The starting design is an antibody Fv modelled against a lactococcin 972 family bacteriocin from Spongiactinospora rosea, possibly just one domain of that protein.

Target sequence: MITMAAVLVGVQTGPASAATYPVQLWMDKGSYNVGEYPYYSVTGPPYTPIYWSSTRDGSSTGEEDAYYGHRTDAHGNWTSFGGVWTSSHVGTWSKIAKLNGITATAYFSVC

Starting design: VH: QVQLKESGPGLVAPSQSLSITCTVSGFSLTDFGVNWVRQPPGKGLEWLGMIWANGKTYYNSALKSRLSISKDNSKSQVFLKMNSLHTDDTARYYCARSENTTLAYWGQGTTLTVSS VL: DIQMTQSPASLSASVGETVTITCRASGNIRILLAWYQQKQGKSPQLLVYYANRLEDGVPSRFSGSGSGTQYSLKINSLQPEDFGSYYCQHMIQYVATFGGGTKLEIK

Predicted starting complex, target first:
């Protein structure tokens, strides 16, 4: 998987360090226009459910540890498009992925 | 074990409505979305729509005006309703569980014939 | 709305041959493409997801490849059990689209 340009942080020395699988969340853009689709990529422990939370303009969107049936594959990867941005989504966002209680956050805007 | 099974009326007259039930086992409808897909005889697969774990629905835009998907989580059932049937709606109807962006688990399908 | 163009519509090949089926998307689908096999009278079965990841239990003679708008399914050393129809599928999280299908006949 080369779509993740970032270096994984927190990996301990030794084979298959069981104590840590870094949880990372990537989005393909930092800013979106209405009508565009976000592209999410998550890395973390294998076969692990992903719970989602988000804020818009500093307030919860109502998405709080939401589960949609998303989970990482055997390699610890999950990727998908999200829903299309509409005018009701305009604002400054955080999106949070939680895997086994460990979170990663991405920040972006919708214009 | 994940299982899905479709049941429906088999034969329906044109202009009437269809109701097909997908009964699931081995997973909770609060955890996974379910899709409806049909296949006319000798033809390809056509996605009709889905219902998410949280109850939101999405539909094939060409058919949206005639489709309704709902579910009963406590009965482990998903329902497909389609109005104003045409003979072109004759097909095998499948339900399938979402696995992220794929449909990894399918029912055996049920045949609907729309004929006078 | 992404459209999926699958080719060829039908294909005949002998046991032992290698075949390639292609799927072209009308826009960049960023490896979110799956391949299904459907044998006569049976439900579709997932073969490949994320363009090149084999579903558990799928023989290694199947392989997927591609990125952007162009994707392929390759079947090496065709076996008699490989005949049937093949479909590509893309989903933007909530809306799925299937290709038109390829009927593979074994000579």
């Amino acid at each position: 998987m080369i779509t993740m340009a970032a270096v994984l942080v927190g990996v301990q020395t030794g084979p298959a360090s069981a104590a840590t699988y870094p949880v990372q969340l990537w989005m393909d853009k930092g800013s979106y226009n209405v009508g565009e689709y976000p592209y999410y990529s998550v890395t973390g422990p294998p076969y692990t459910p992903i719970y989602w939370s988000s804020t818009r303009d500093g307030s919860s969107t109502g998405e709080e540890d939401a589960y949609y049936g998303h989970r990482t594959d055997a390699h610890g990867n999950w990727t998908s498009f999200g829903g299309v941005w509409t005018s009701s989504h305009v604002g400054t966002w955080s999106k949070i992925a939680k895997l086994n209680g460990i979170t990663a956050t991405a920040y972006f805007s919708v214009c | 074990q994940v299982q899905l099974k479709e049941s429906g009326p088999g034969l329906v007259a044109p202009s009437q409505s269809l109701s097909i039930t997908c009964t699931v086992s081995g997973f909770s409808l609060t955890d996974f979305g379910v899709n409806w897909v049909r296949q006319p005889p000798g033809k390809g697969l056509e996605w009709l729509g889905m219902i998410w774990a949280n109850g939101k629905t999405y539909y094939n835009s060409a058919l949206k005006s005639r489709l309704s998907i709902s579910k009963d989580n406590s009965k482990s059932q998903v329902f497909l309703k389609m109005n104003s049937l045409h003979t072109d709606d004759t097909a095998r109807y499948y339900c399938a569980r979402s696995e992220n962006t794929t449909l990894a688990y399918w029912g055996q399908g049920t045949t609907l014939t729309v004929s006078s | 709305d992404i459209q999926m163009t699958q080719s060829p519509a039908s294909l005949s090949a002998s046991v032992g041959e290698t075949v390639t089926i292609t799927c072209r998307a009308s826009g960049n689908i960023r490896i979110l493409l799956a391949w299904y096999q459907q044998k006569q009278g049976k439900s579709p079965q997932l073969l490949v997801y994320y363009a090149n990841r084999l579903e558990d239990g799928v023989p290694s003679r199947f392989s997927g490849s591609g990125s952007g708008t162009q994707y392929s399914l390759k079947i090496n050393s065709l076996q008699p059990e490989d005949f049937g129809s093949y479909y590509c599928q893309h989903m933007i999280q909530y809306v799925a689209t299937f290709g038109g299908g390829t009927k593979l006949e074994i000579k």

All structures and binding outcomes here come from prediction, not measurement. Binder residues are marked HC (heavy chain) or LC (light chain), and unmarked residues are the target's. Numbering is sequential along each chain.

The Fv sits on a patch of strands and loops rich in aromatic residues. LC Leu32 lies against Tyr39, Thr79, Ser80 and Phe81, and LC Ile92 against Tyr37 and Phe81. LC Arg30 and LC Arg53 form salt bridges with Asp28 and Asp73, respectively, while LC Tyr50 hydrogen-bonds to the Thr79 backbone. HC Trp52 rests on Tyr68, and HC Asn100 hydrogen-bonds to Trp78 and the Arg71 backbone.

In trial 1, the predicted effect of HC Asp31Leu on binding is neutral. The aspartate in CDR-H1 only grazes Tyr67 and Gly69, whereas leucine packs against Tyr67 and makes a main-chain hydrogen bond with Gly69. These added contacts bring no evident benefit, and the starting design remains the running best.

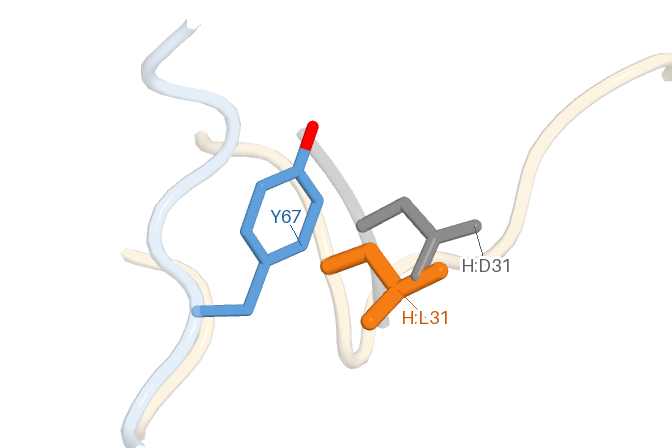
HC Asp31Leu beside Tyr67, with the old side chain in gray, the new one in orange and the target in blue. These views use one predicted model apiece and draw its polar contacts as dashes; the text counts only contacts that most of the models share.

Trial 2 is HC Glu99Arg. Predicted outcome: a large loss of affinity. The CDR-H3 glutamate has little contact with Arg71, but the variant cannot be placed reliably at all. Putting a second positive charge near Arg71 may cause repulsion. The edit is dropped.

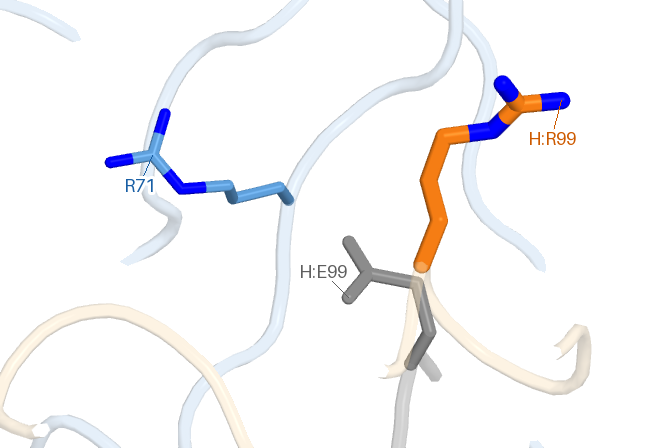
HC Glu99Arg near Arg71.

With HC Asn100Asp/LC Ile92Gly/LC Gln93Arg in place for trial 3, the binder is predicted to fall far below the running best. No dependable pose emerges. Aspartate lacks the amide hydrogen-bond donor of HC Asn100, and glycine removes the LC Ile92 side chain that covers Tyr37 and Phe81. Either could matter, as could the new charge near Gly82 and Gly83. None is kept.

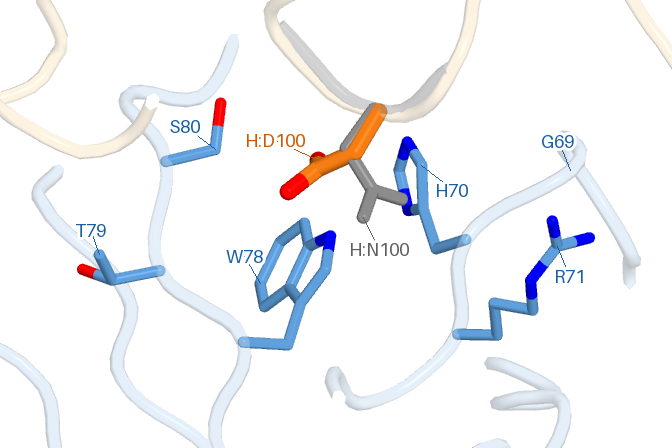
HC Asn100Asp, laid onto the earlier pose, with Gly69, His70, Arg71, Trp78, Thr79 and Ser80.

Taken together, the trial 4 edits HC Asp31Leu/HC Gly33Leu/HC Asn100Gln are predicted to favor binding. HC Leu33 reaches Gly69, where glycine had no steady contact, and the HC Leu31 backbone bonds to Tyr67. HC Gln100 still rests on Trp78 and hydrogen-bonds to the backbones of Arg71 and Asn77.

The pose shifts: HC Trp52 gains His70 and Phe81, and HC Ala53 gains Tyr67, while LC Arg30 loses its salt bridge. HC Asp31Leu was neutral alone, so the gain probably needs at least one of the other edits. All three enter the new running best.

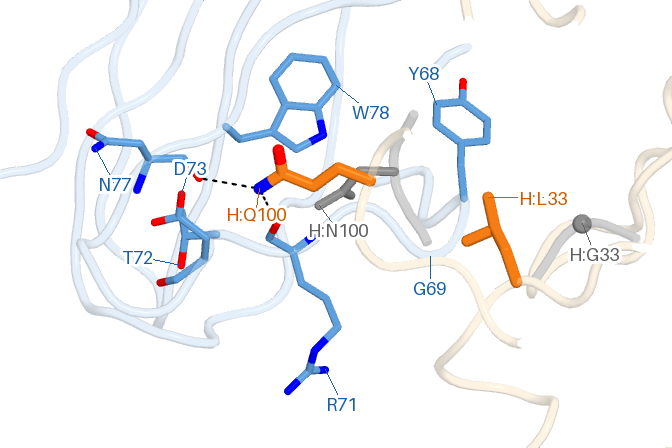
HC Asn100Gln and HC Gly33Leu with Tyr68, Gly69, Arg71, Asn77 and Trp78.

In trial 5, the computed effect of HC Gln100Ser/LC Arg30Gly/LC Leu32Tyr/LC Gln93Gly is strongly detrimental. The complex has no trustworthy pose. Three side chains shrink, giving up reach toward Trp78, Tyr37 and Tyr39, while a larger ring replaces the leucine against Thr79 and Phe81. Lost packing and crowding are both plausible, and the set is discarded.

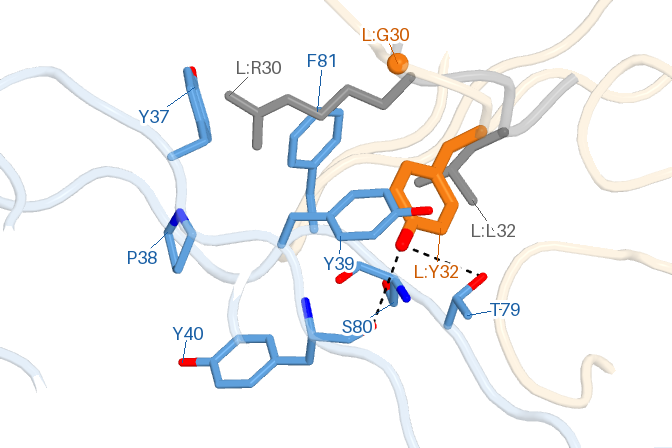
LC Leu32Tyr and LC Arg30Gly with Tyr37, Tyr39, Thr79 and Phe81.

Trial 6 is HC Leu31Tyr/LC Tyr50Trp/LC Tyr94Arg. Predicted outcome: a large loss of affinity. Again the binder cannot be placed with confidence. Tryptophan lacks the hydroxyl that LC Tyr50 can offer the Thr79 backbone, and arginine replaces a ring lying over Phe81, Gly82 and Gly83. Neither can be separated from the added bulk near Tyr67, and the running best stands.

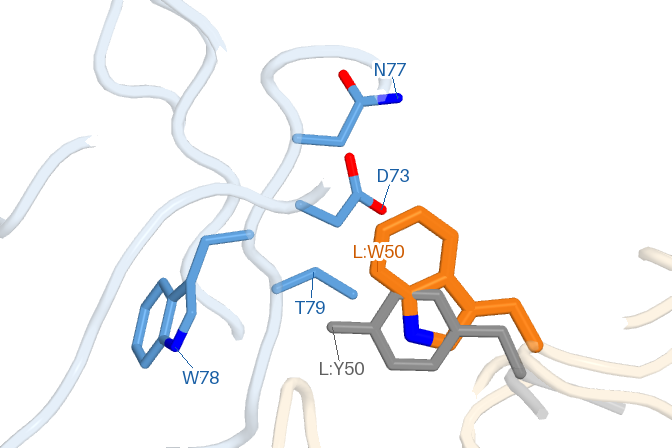
LC Tyr50Trp with Asp73, Asn77, Trp78 and Thr79.

With HC Leu33Phe/HC Thr101Leu/LC Met91Tyr/LC Gln93Asn in trial 7, the binder is predicted to underperform the running best. HC Phe33 spreads across Tyr68, Gly69 and His70, and HC Leu101 retains contact with Phe81. However, LC Tyr91 only brushes Phe81, and the shorter LC Asn93 loses Gly82 and Gly83. HC Ala53 also loses its main-chain bond to Tyr68, so the extra bulk may displace useful neighbors. The set is not kept.

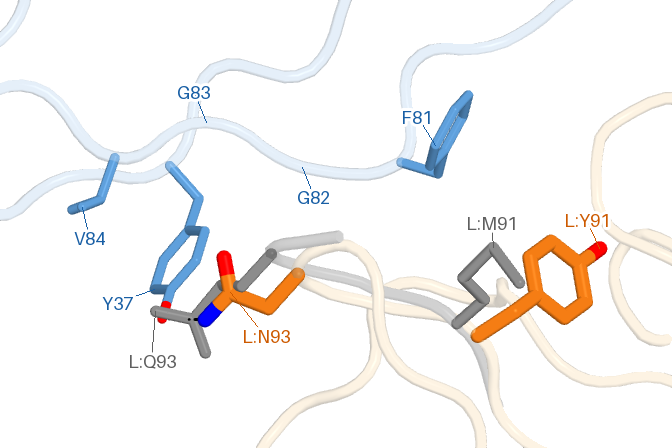
LC Gln93Asn and LC Met91Tyr with Tyr37, Phe81, Gly82 and Gly83.

As a group, the trial 8 edits HC Leu33Ser/HC Asn54Ile/LC Arg53Tyr are predicted to disfavor binding strongly. The model finds no reliable pose. Tyrosine cannot replace the salt bridge from LC Arg53 to Asp73, serine offers Gly69 less surface, and isoleucine changes the polar side chain resting on Tyr68. Any of these could contribute, and all are dropped.

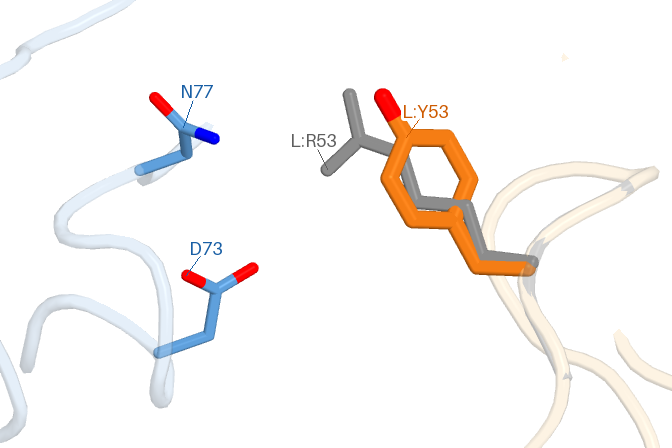
LC Arg53Tyr, laid onto the earlier pose, with Asp73 and Asn77.

In trial 9, the predicted effect of LC Leu32Phe is strongly detrimental. This one CDR-L1 edit is enough to leave the pose uncertain. Leucine fits against Thr79 and Phe81, and phenylalanine is also hydrophobic, so the likely problem is size or shape. Tyrosine may have met the same difficulty in trial 5. Leucine stays.

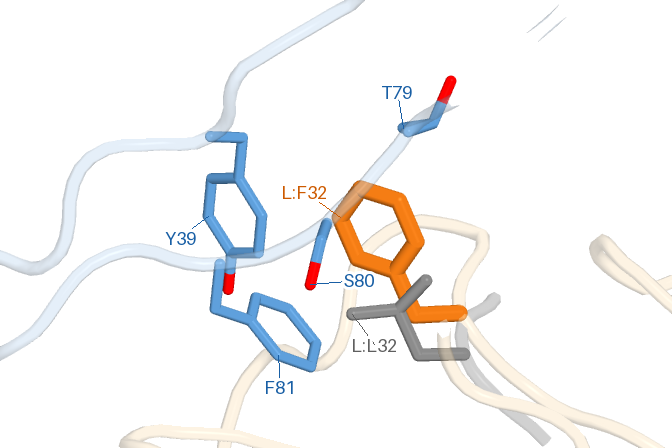
LC Leu32Phe with Tyr39, Thr79, Ser80 and Phe81.

Trial 10 is HC Phe32Tyr/HC Gln100Asn/LC Met91Tyr/LC Gln93Gly. Predicted outcome: a large gain of affinity. HC Tyr32 keeps the packing on Arg71. The restored HC Asn100 rests on Trp78 without the glutamine's hydrogen bonds, and both new LC residues touch the target only lightly. Elsewhere, LC Arg30 recovers its salt bridge with Asp28 and its backbone bond to Tyr39, and HC Ala53 gains packing on Tyr68, although HC Trp52 and HC Thr101 lose Phe81.

The benefit may therefore lie in how the whole Fv settles, and no single edit can be credited. Both LC edits appeared earlier in losing sets, which shows how little a group's outcome says about each member. All four carry forward in the new running best.

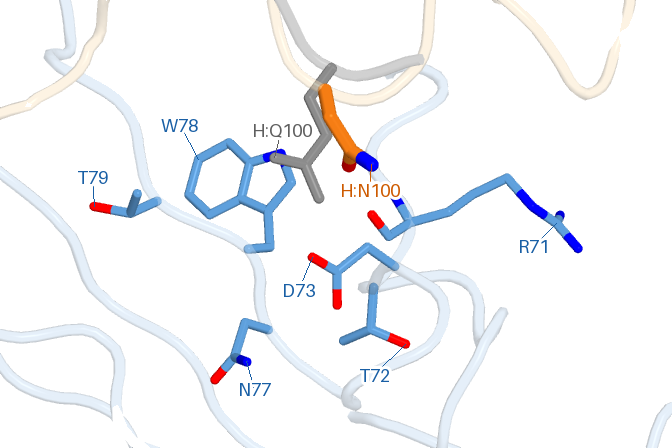
HC Gln100Asn with Arg71, Asn77, Trp78 and Thr79.

With HC Leu31Ile in trial 11, the binder is predicted to do far worse than the running best. Isoleucine keeps the backbone bond to Tyr67 and even adds packing there, so the contacts do not explain the loss. Branching close to the main chain might strain CDR-H1. The edit is dropped.

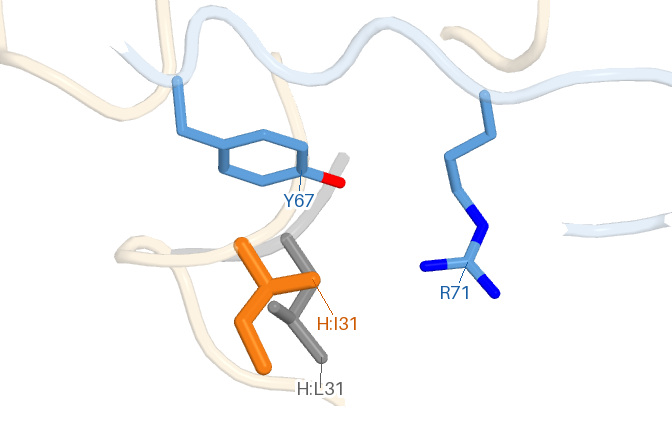
HC Leu31Ile with Tyr67 and Arg71.

Taken on its own in trial 12, HC Ala53Gly is predicted to disfavor binding strongly. The CDR-H2 alanine nestles against Tyr67 and Tyr68 and shares a main-chain hydrogen bond with Tyr68. With glycine, no convincing pose remains. The methyl group probably supplies close packing and restrains the loop, so its removal could cost both. Alanine stays.

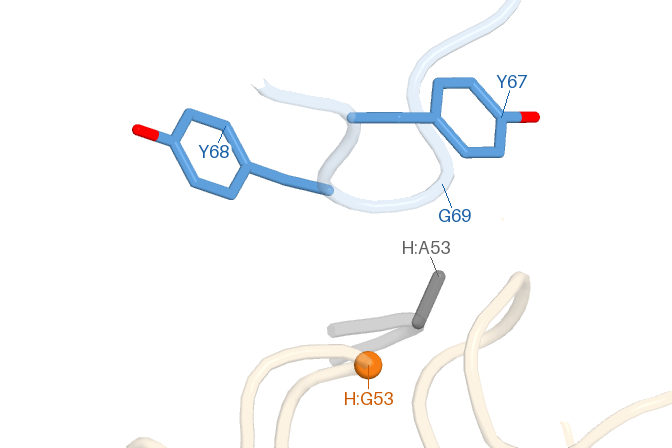
HC Ala53Gly with Tyr67, Tyr68 and Gly69.

In trial 13, the computed effect of HC Thr30Arg/LC Leu32Glu/LC Tyr49Leu/LC Asp56Asn is strongly detrimental. The variant cannot be positioned reliably. Glutamate puts a charge where leucine packs between Tyr39 and Phe81, and the framework edit removes the hydrogen bond from LC Tyr49 to Asp73. These seem likelier causes than the other two edits, at positions that only skim Tyr67 and Tyr47. None is kept.

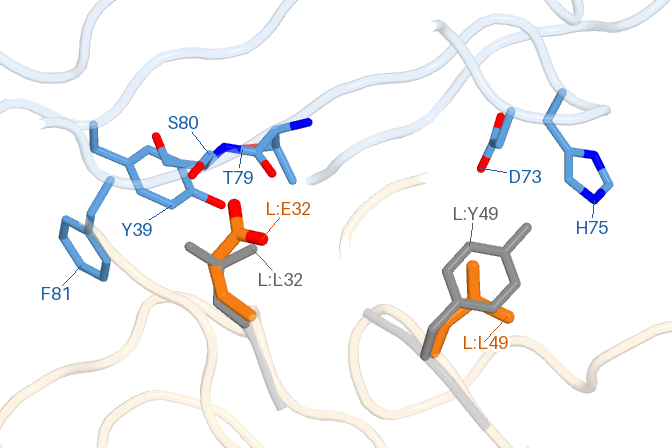
LC Leu32Glu and LC Tyr49Leu, laid onto the earlier pose, with Tyr39, Asp73, Thr79 and Phe81.

Trial 14 is HC Thr30Val/HC Leu31Ile/LC Tyr49Asn/LC Tyr94Phe. Predicted outcome: a large loss of affinity. LC Asn49 no longer holds Asp73. LC Phe94 still covers Gly82 and Gly83 but, lacking a hydroxyl, loses the bond to the Gly83 backbone. HC Val30 remains peripheral. Since HC Leu31Ile was very costly alone, the price of the lost hydrogen bonds is unknown. The running best stands.

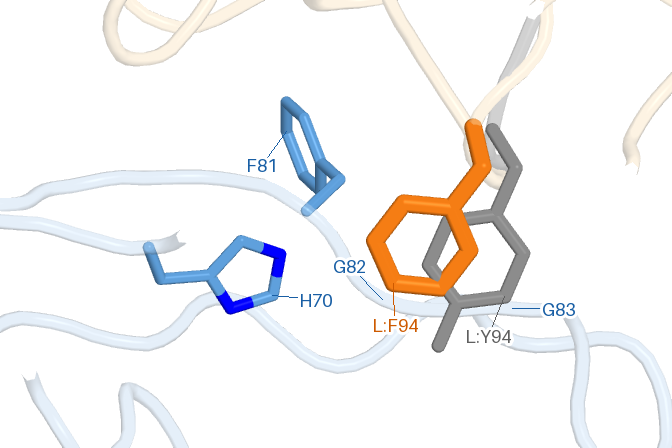
LC Tyr94Phe with His70, Phe81, Gly82 and Gly83.

With HC Leu31Asp/HC Leu33Asp/HC Ala53Gly in trial 15, the binder is predicted to fall well below the running best, by a large margin. The hold on the Tyr67 to Gly69 loop largely disappears: both aspartates make only glancing contact, HC Gly53 has no steady partner, and HC Asn54 leaves Tyr68. Charged groups seem poorly suited to this surface, but HC Ala53Gly alone could account for the loss. The set is discarded.

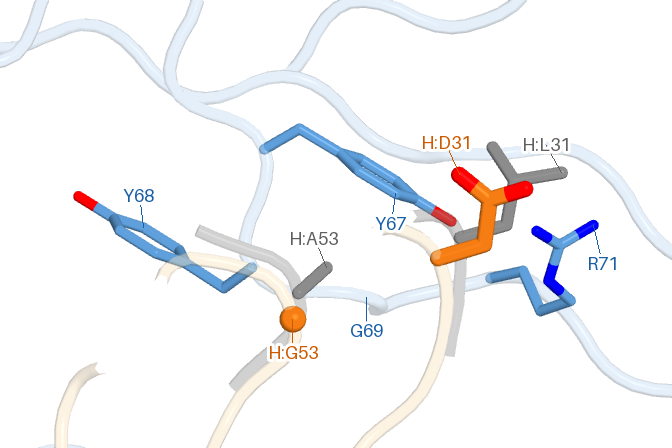
HC Leu31Asp and HC Ala53Gly with Tyr67, Tyr68, Gly69 and Arg71.

Taken on its own in trial 16, HC Tyr58Phe is predicted to favor binding. Neither ring has steady contact with the target, and LC Arg30 loses its backbone bond to Tyr39, so the contacts do not account for the gain. An indirect effect on CDR-H2 is possible. The edit is kept in the new running best.

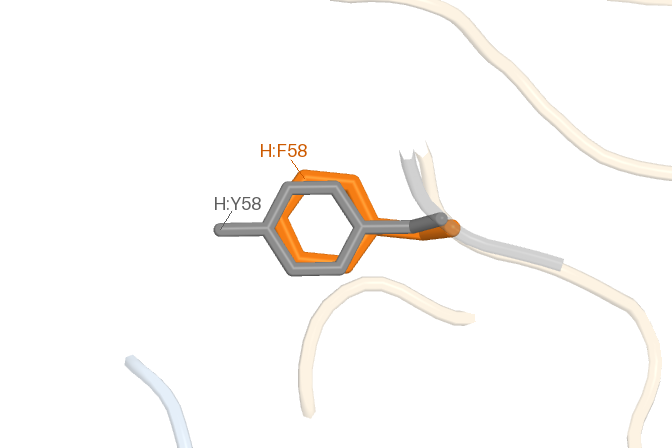
HC Tyr58Phe, with no target residue close enough to be drawn.

This variant is the best overall, with a confidently modelled interface and predicted binding far better than that of the start. It carries HC Asp31Leu/HC Phe32Tyr/HC Gly33Leu/HC Tyr58Phe/LC Met91Tyr/LC Gln93Gly.

Final design: VH: QVQLKESGPGLVAPSQSLSITCTVSGFSLTLYLVNWVRQPPGKGLEWLGMIWANGKTFYNSALKSRLSISKDNSKSQVFLKMNSLHTDDTARYYCARSENTTLAYWGQGTTLTVSS VL: DIQMTQSPASLSASVGETVTITCRASGNIRILLAWYQQKQGKSPQLLVYYANRLEDGVPSRFSGSGSGTQYSLKINSLQPEDFGSYYCQHYIGYVATFGGGTKLEIK

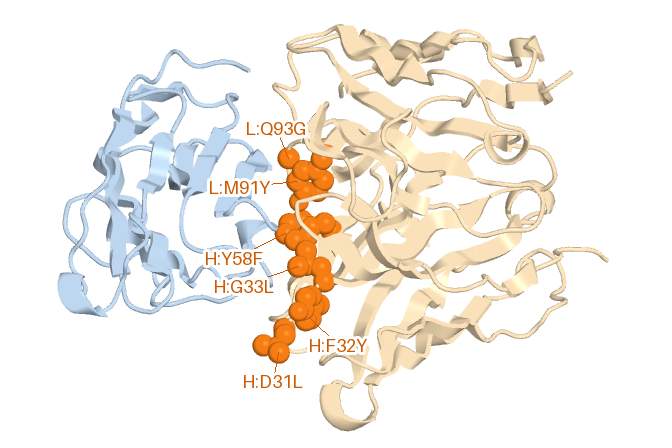
The whole final complex, with the target in pale blue, the binder in pale orange and side chains that differ from the start as orange spheres.

Against this target, the predictions favor closely fitting nonpolar side chains on two aromatic surfaces. Around Tyr37, Tyr39 and Phe81, the interface rests on LC Leu32 and LC Ile92. Along Tyr67 to Arg71, it rests on HC Leu31, HC Tyr32, HC Leu33, HC Trp52 and the small HC Ala53. The favored design surrounds these with polar partners: LC Arg30 for Asp28, LC Arg53 and LC Tyr49 for Asp73, and LC Tyr50 and LC Tyr94 for the backbones of Thr79 and Gly83. No trial tests those partners singly.

The clearest things to avoid, from single edits, are phenylalanine at LC 32, isoleucine at HC 31, glycine at HC 53 and arginine at HC 99 near Arg71. The predictions favor keeping the exact side-chain shapes at the packed positions, and extra contacts alone are no guarantee of better modelled binding.